Nanobody design against H-NS, variant by variant

The target, the nucleoid-structuring protein H-NS from Pseudomonadota (possibly a single domain of it): MADIVTLKAICEELKLDPREARERLRAAASDPKANPELANSRKPRTPWQWVKGSNAEKEAKKVLWEPKK

The starting nanobody: EVQLLESGGGLVQAGDSLRLSCAASGRTSSILATGWFRQAPGKEREFVAAIMWSEDITYYADSVKGRFTISRDNAKNTVYLQMNSLKPEDTAIYYCAAIGKKYGGHANDESAYAYWGQGTQVTVSS

In silico complex, binder last:
């Protein structure tokens, strides 16, 4: 079985504010040229979650781990 | 509780390559990510590159993208910075630093790095 990684778990690991994290992910997913796997993984009325190790999860972590200017 | 030791610095000519190593010891299970910062004379310390300890998620400063590669060998608790196509403006003291799991933080946020090495000098002559 594939392991699932949630946004909540990533925020706990990286010590991020979940509300700010959701805002960052929405913005990144709206740019499918820059974030194609993240944009493709988004579904309405579904929690942010990904298969562990997937390209979508890696894109999400990369978006969240970079501080904004 | 975590100790970081840099090695591999030196004097090279422009265009040369160097590989820096950062060996971690102590409570290495508490490490979330490891990165490199550098400080040139008269300048503030700046972020160079970072890699997560358990995943291949990396960040690079724009000034080094395409020339520098960060990697790790967790069996040796060591992180490497491969520096290719070195330029005189790369001259600096290079510091290895680590983000701990307790506080976490973003890849290029210097304040998130709880553990620091003493630094290794890299000098690139023209």
């Amino acid at each position: 079985m594939a392991d699932i990684v949630t946004l909540k778990a990533i925020c706990e690991e990286l010590k991020l504010d979940p509300r700010e994290a959701r805002e960052r992910l929405r913005a990144a997913a709206s740019d499918p040229k820059a974030n194609p796997e993240l944009a493709n993984s988004r579904k309405p009325r579904t929690p942010w979650q990904w298969v562990k190790g997937s390209n979508a999860e890696k894109e999400a972590k990369k978006v969240l781990w970079e501080p904004k200017k | 509780e975590v100790q970081l030791l840099e090695s591999g610095g030196g004097l090279v000519q422009a265009g040369d390559s160097l590989r820096l190593s950062c060996a971690a010891s102590g409570r290495t299970s508490s490490i979330l990510a490891t990165g490199w910062f550098r400080q040139a004379p008269g300048k503030e310390r700046e972020f160079v590159a970072a890699i997560m300890w358990s995943e291949d998620i990396t960040y690079y400063a724009d000034s080094v993208k395409g020339r520098f590669t960060i990697s790790r060998d967790n069996a040796k608790n060591t992180v490497y910075l491969q520096m290719n196509s070195l330029k005189p403006e790369d001259t600096a003291i290079y510091y290895c630093a680590a983000i701990g799991k307790k506080y976490g933080g973003h890849a290029n946020d210097e304040s998130a790095y709880a553990y620091w090495g003493q630094g290794t000098q890299v000098t690139v002559s023209s």

The site combined nonpolar target residues (Leu14, Leu16, Trp65, Pro67) with a charged helical stretch carrying Glu57, Lys58, Lys61 and Lys62. The nanobody approached it with all three CDR loops. Residues are numbered sequentially along each chain, without an antibody numbering scheme. Every structure and binding outcome here was predicted, and none was measured. Each variant was made from the best design so far, the incumbent, and compared with it.

E55K/D109F was predicted to diminish binding. Binder Glu55 in CDR2 had formed a salt bridge with target Lys61 while sitting close to the like-charged target Glu57, and Asp109 in CDR3 had no lasting contact. Lysine would trade one charge conflict for another, but the variant could not be placed reliably, so the cause remained open.

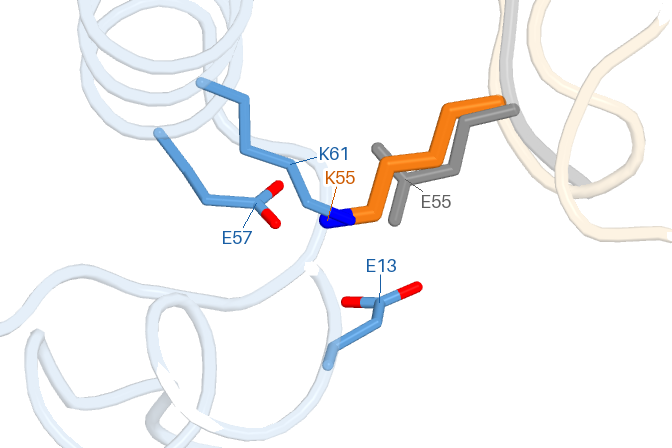
E55K overlaid on the earlier pose near target Glu13, Glu57 and Lys61, with the old side chain gray, the new one orange and target residues blue. Dashes in these pictures mark polar contacts in a single prediction; a bond that most other predictions lack is treated as absent in the text.

A33L/G104R also diminished predicted binding. Binder Ala33 in CDR1 had rested against target Trp65, while Gly104 in CDR3 only grazed target Leu14 and Lys15. No dependable pose emerged, and either larger side chain may have crowded the interface.

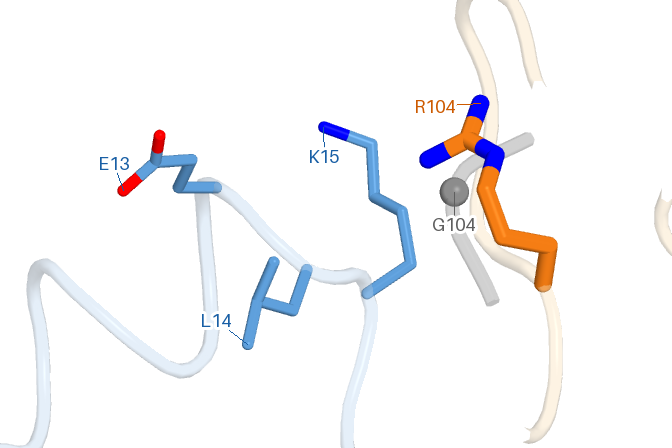
G104R overlaid on the earlier pose near target Glu13, Leu14 and Lys15.

With I57Q/D109S, predicted binding fell and the docking was uncertain. Binder Ile57 in CDR2 had lain against target Lys61, Lys62 and Trp65. Lysines have long hydrocarbon stems, so this patch may suit a nonpolar partner better than glutamine, although the second replacement could have contributed.

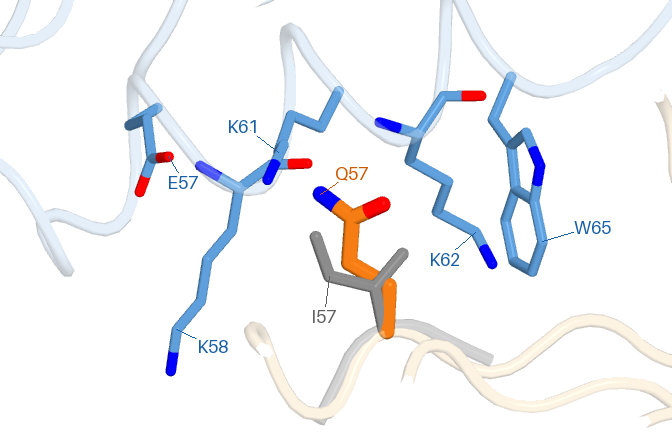
I57Q overlaid on the earlier pose near target Lys61, Lys62 and Trp65.

I57E/K101G/N108L was predicted to diminish binding, again without a reliable pose. Glutamate at binder position 57 might have paired with the target lysines, but at the cost of a nonpolar surface. In CDR3, the variant also replaced Lys101, which brushed target Lys15, and Asn108, which leaned on target Pro67.

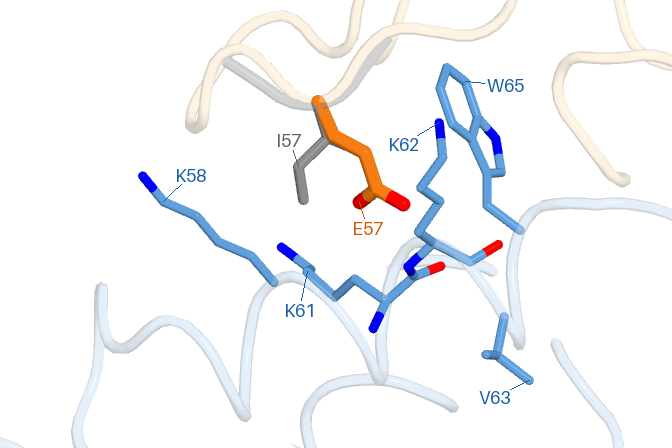
I57E overlaid on the earlier pose near target Lys58, Lys61, Lys62 and Trp65.

For L32G/Y103W/A107E, the prediction was diminished binding and no settled placement. Binder Leu32 in CDR1 had touched target Leu14, and Tyr103 in CDR3 had just reached target Lys15. Binder Ala107 had lain against target Trp65 and hydrogen-bonded with it backbone to backbone. A charge beside that ring could be costly, as could the loss of the leucine.

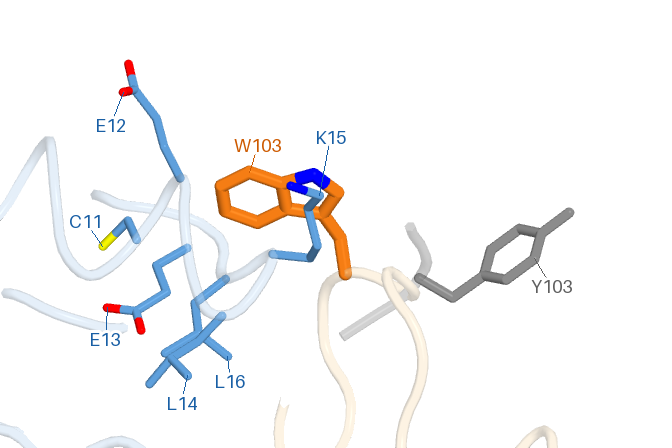
Y103W overlaid on the earlier pose near target Leu14, Lys15 and Leu16.

H106F left predicted binding about the same, so it was not kept. Binder His106 in CDR3 had touched target Leu16 and hydrogen-bonded to the backbone of target Leu64. Phenylalanine keeps a ring but cannot make that bond. With its pose uncertain, contacts could not explain the tie.

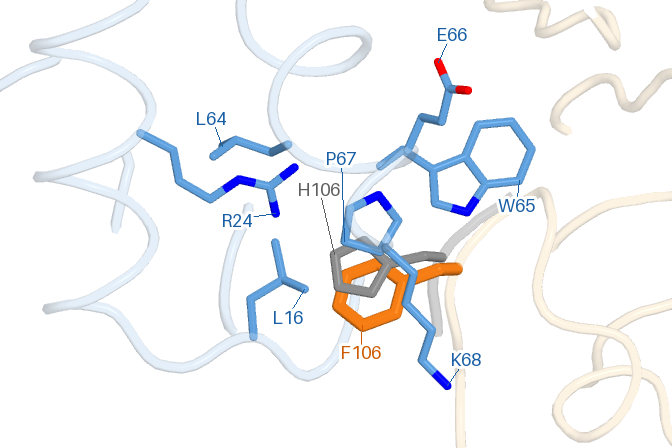
H106F near target Leu16, Arg24 and Leu64.

A50G/Y59R/G105I was predicted to diminish binding and gave no trustworthy pose. In CDR2, Ala50 and Tyr59 had both met target Trp65. In CDR3, the backbone of Gly105 had hydrogen-bonded to target Leu14 and Trp65, an arrangement that a branched side chain might obstruct.

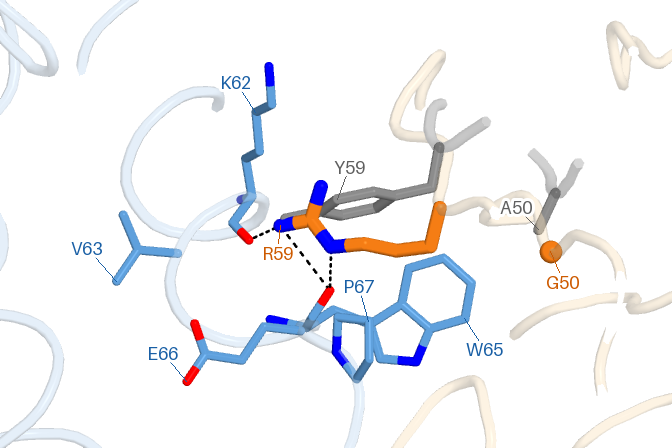
Y59R and A50G near target Lys62, Trp65 and Glu66.

M52L/Y59I, both in CDR2, was predicted to boost binding greatly and became the incumbent. Binder Leu52 kept methionine's contacts with target Leu14, Lys61 and Trp65. Binder Ile59 still lay against target Lys62, Trp65 and Glu66, giving up tyrosine's hydrogen bond to the Lys62 backbone. Nearby, binder Ser54 gained a hydrogen bond to target Glu13, and binder Ile57 reached target Lys58. Compact aliphatic side chains may have fitted better around the tryptophan, though neither replacement was tested alone.

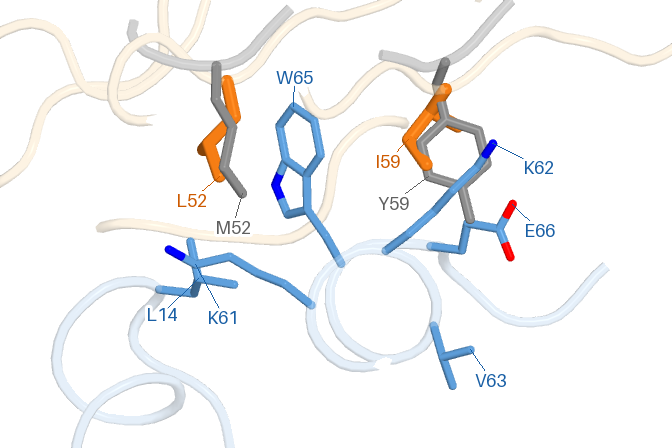
Y59I and M52L near target Leu14, Lys61, Lys62 and Trp65.

Predicted binding diminished with I59Y/K102G/N108D. The restored binder Tyr59 hydrogen-bonded to the backbone of target Lys62 and Glu66, while the CDR3 replacements changed little locally. However, binder Leu32 and Leu52 both lost target Leu14, and Leu52 also lost target Lys61. The added hydrogen bonds may not have made up for that packing.

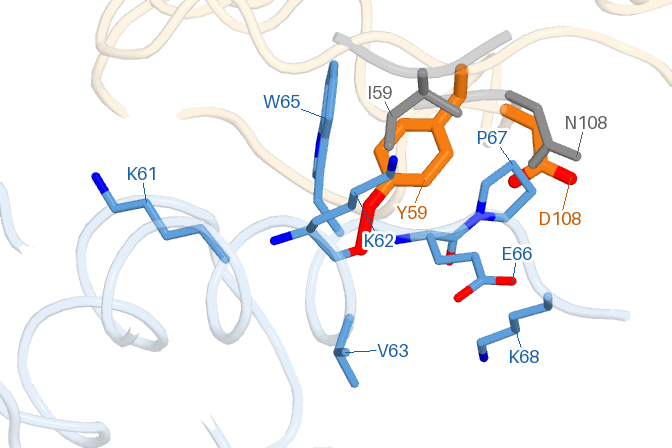
I59Y and N108D near target Lys62, Trp65, Glu66 and Pro67.

I99L in CDR3 made no appreciable difference to predicted binding. Both isomers only skimmed target Trp65, as expected of a peripheral position. The backbone of binder Lys101 gained a hydrogen bond to target Lys15, but the incumbent stayed.

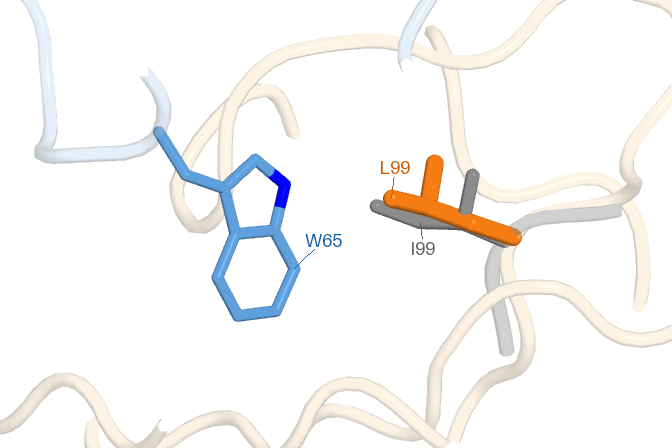
I99L near target Trp65.

L32N/E55G/G105F was predicted to diminish binding sharply. Binder Asn32 lost leucine's contacts with target Glu13 and Leu14, and Gly55 lost the salt bridge to target Lys61. Binder Phe105 pressed against target Leu14 and Trp65, but glycine's backbone hydrogen bonds were gone, and neighboring His106 lost target Leu16 and Leu64. The ring may have pried CDR3 away, though the other losses could also matter.

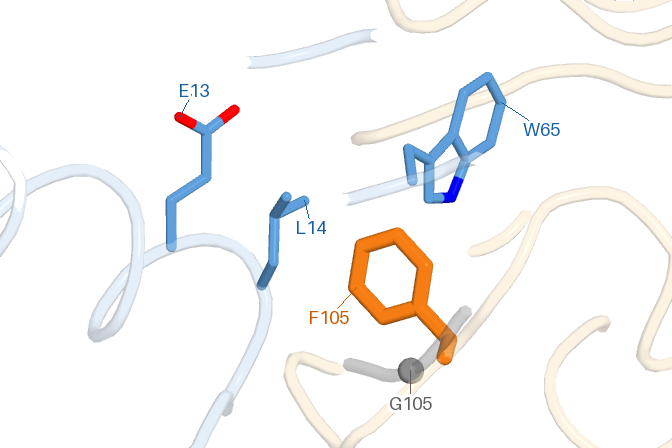
G105F near target Glu13, Leu14 and Trp65.

A33T/S54I also greatly diminished predicted binding, leaving no credible pose. Threonine added a branch where binder Ala33 met target Trp65, and isoleucine removed the hydroxyl that binder Ser54 offered target Glu13. Crowding and the lost hydrogen bond were both plausible causes.

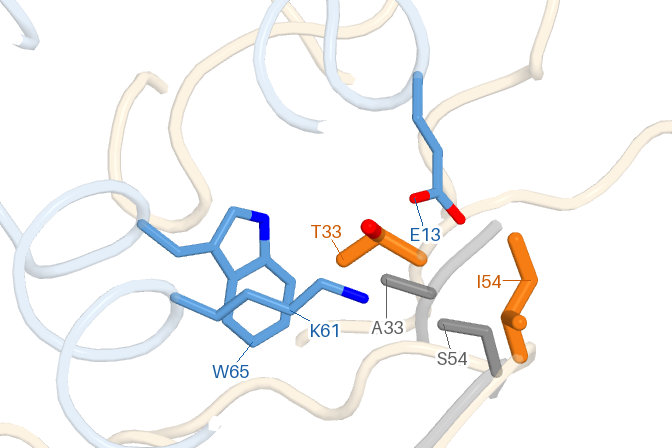
S54I and A33T near target Glu13, Lys61 and Trp65.

H106R/A107K brought a steep drop in predicted binding and could not be docked with confidence. Binder His106 and Ala107 had fitted against target Leu16 and Trp65 and bonded to the target backbone. Long cationic side chains probably suited that nonpolar surface poorly, especially with target Arg24 nearby.

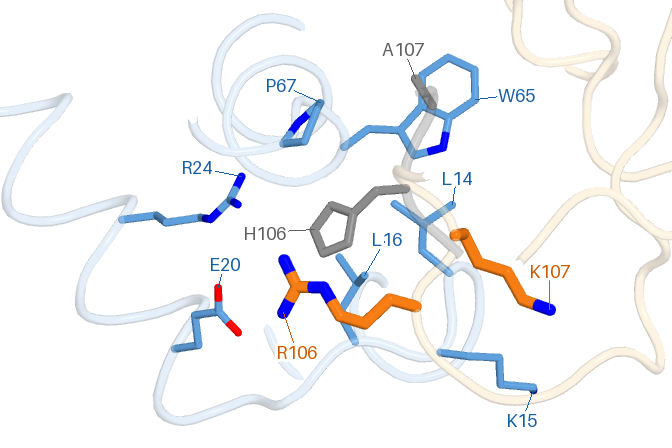
H106R and A107K overlaid on the earlier pose near target Leu16, Arg24 and Trp65.

W53F in CDR2 was predicted to boost binding and was carried forward. Neither ring made steady contact with the target. Binder Glu55 gained target Lys58 and the Lys101 backbone bonded to target Lys15, while binder Leu32 and Ser54 lost their contacts around target Glu13 and Leu14. These mixed shifts did not explain the gain.

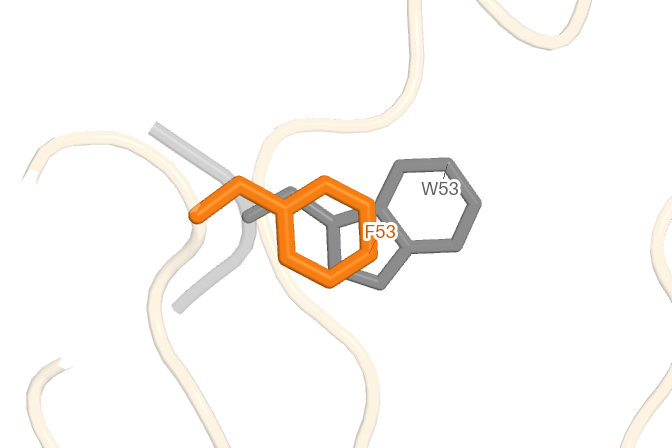
W53F, with no target residue close enough to be drawn.

T34M/E55R/N108D boosted predicted binding further and became the incumbent. Binder Glu55 had sat unfavorably near target Glu57. Arg55 formed a salt bridge with it, hydrogen-bonded to the backbone of target Gly53 and Ser54, and lay along target Lys58. Binder position 34 in CDR1 stayed out of contact, and Asp108 met target Pro67 as asparagine had. Arginine was the likeliest contributor, though it was not isolated. Positive charge alone was no guarantee, since the earlier Lys55 variant had lost ground.

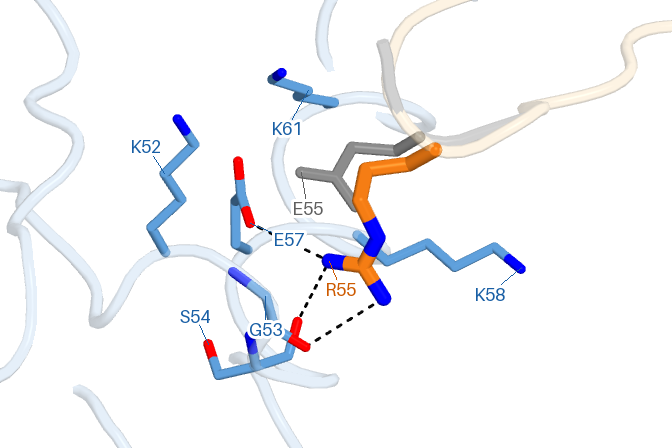
E55R near target Gly53, Ser54, Glu57 and Lys58.

With R55Y/K102E/D108N, predicted binding was essentially unchanged, and the incumbent stood. Binder Tyr55 hydrogen-bonded to target Glu57 and the Gly53 backbone, and spread across target Lys58 and Lys61. The CDR3 replacements kept their predecessors' contacts. A large neutral hydrogen-bond donor could apparently stand in for the salt bridge.

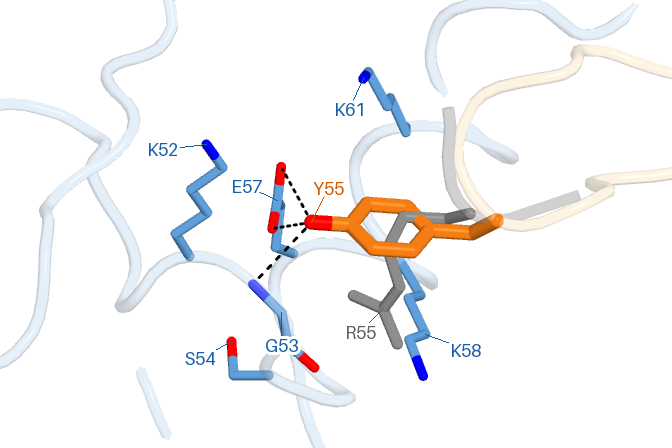
R55Y near target Gly53, Glu57, Lys58 and Lys61.

L52A was predicted to diminish binding severely, and no reliable pose remained. Binder Leu52 had spanned target Leu14 and Trp65. As a lone replacement, this showed that the position mattered, most likely because alanine was too short to fill the space between them.

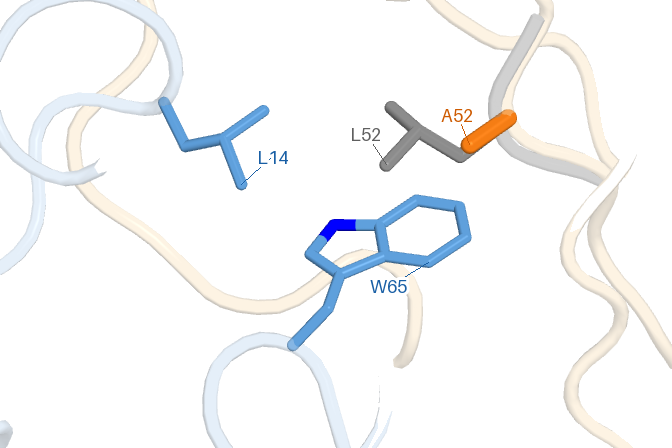
L52A overlaid on the earlier pose near target Leu14 and Trp65.

R55D diminished predicted binding. Binder Asp55 made a salt bridge with target Lys61, but gave up arginine's bonds to the target backbone and put a negative charge back beside target Glu57. Pairing with the lysine seemed a poor exchange for those interactions.

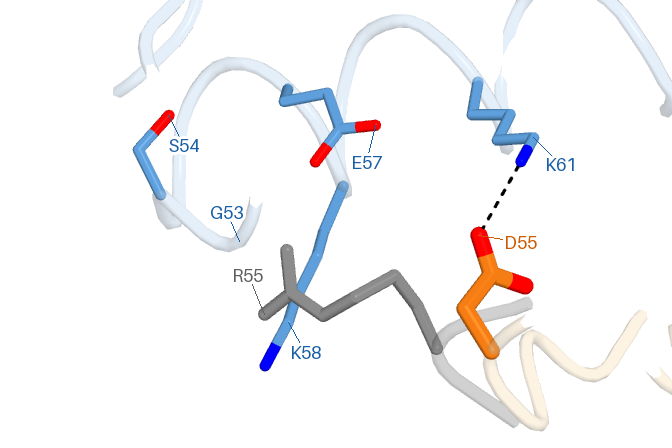
R55D near target Gly53, Glu57 and Lys61.

The best design overall carried T34M/M52L/W53F/E55R/Y59I/N108D. It had a confidently modelled interface and was predicted to bind far better than the start.

Its sequence: EVQLLESGGGLVQAGDSLRLSCAASGRTSSILAMGWFRQAPGKEREFVAAILFSRDITIYADSVKGRFTISRDNAKNTVYLQMNSLKPEDTAIYYCAAIGKKYGGHADDESAYAYWGQGTQVTVSS

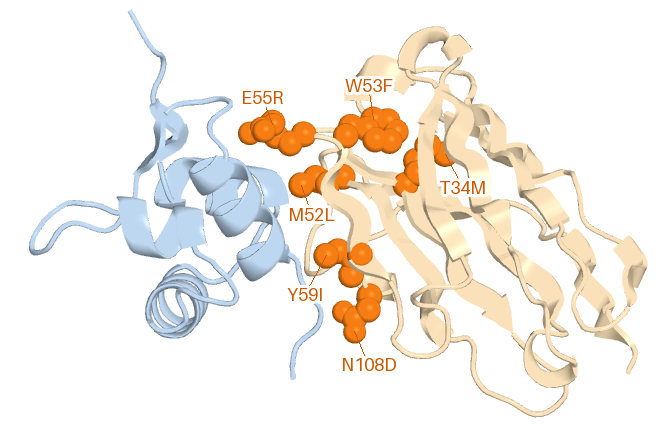
The final complex, with the target pale blue, the binder pale orange and side chains that differ from the start as orange spheres.

The predictions favored a close nonpolar fit around target Trp65 and Leu14: leucine at binder position 52, alanines at 33, 50 and 107, and isoleucines at 57 and 59 along the target's lysine stems. They favored keeping Gly105 and Ala107, whose backbones bonded to the target, with a ring at 106. At binder position 55, they preferred a long hydrogen-bond donor facing target Glu57 and Gly53, either arginine or apparently tyrosine. Phenylalanine beat tryptophan at 53, for unclear reasons.

The clearest things to avoid were shrinking binder Leu52 and placing an acid at 55. Bulk at binder 33 or 105, polar side chains at 57 and charges at 106 or 107 also looked unfavorable, but that evidence came only from variants with several replacements.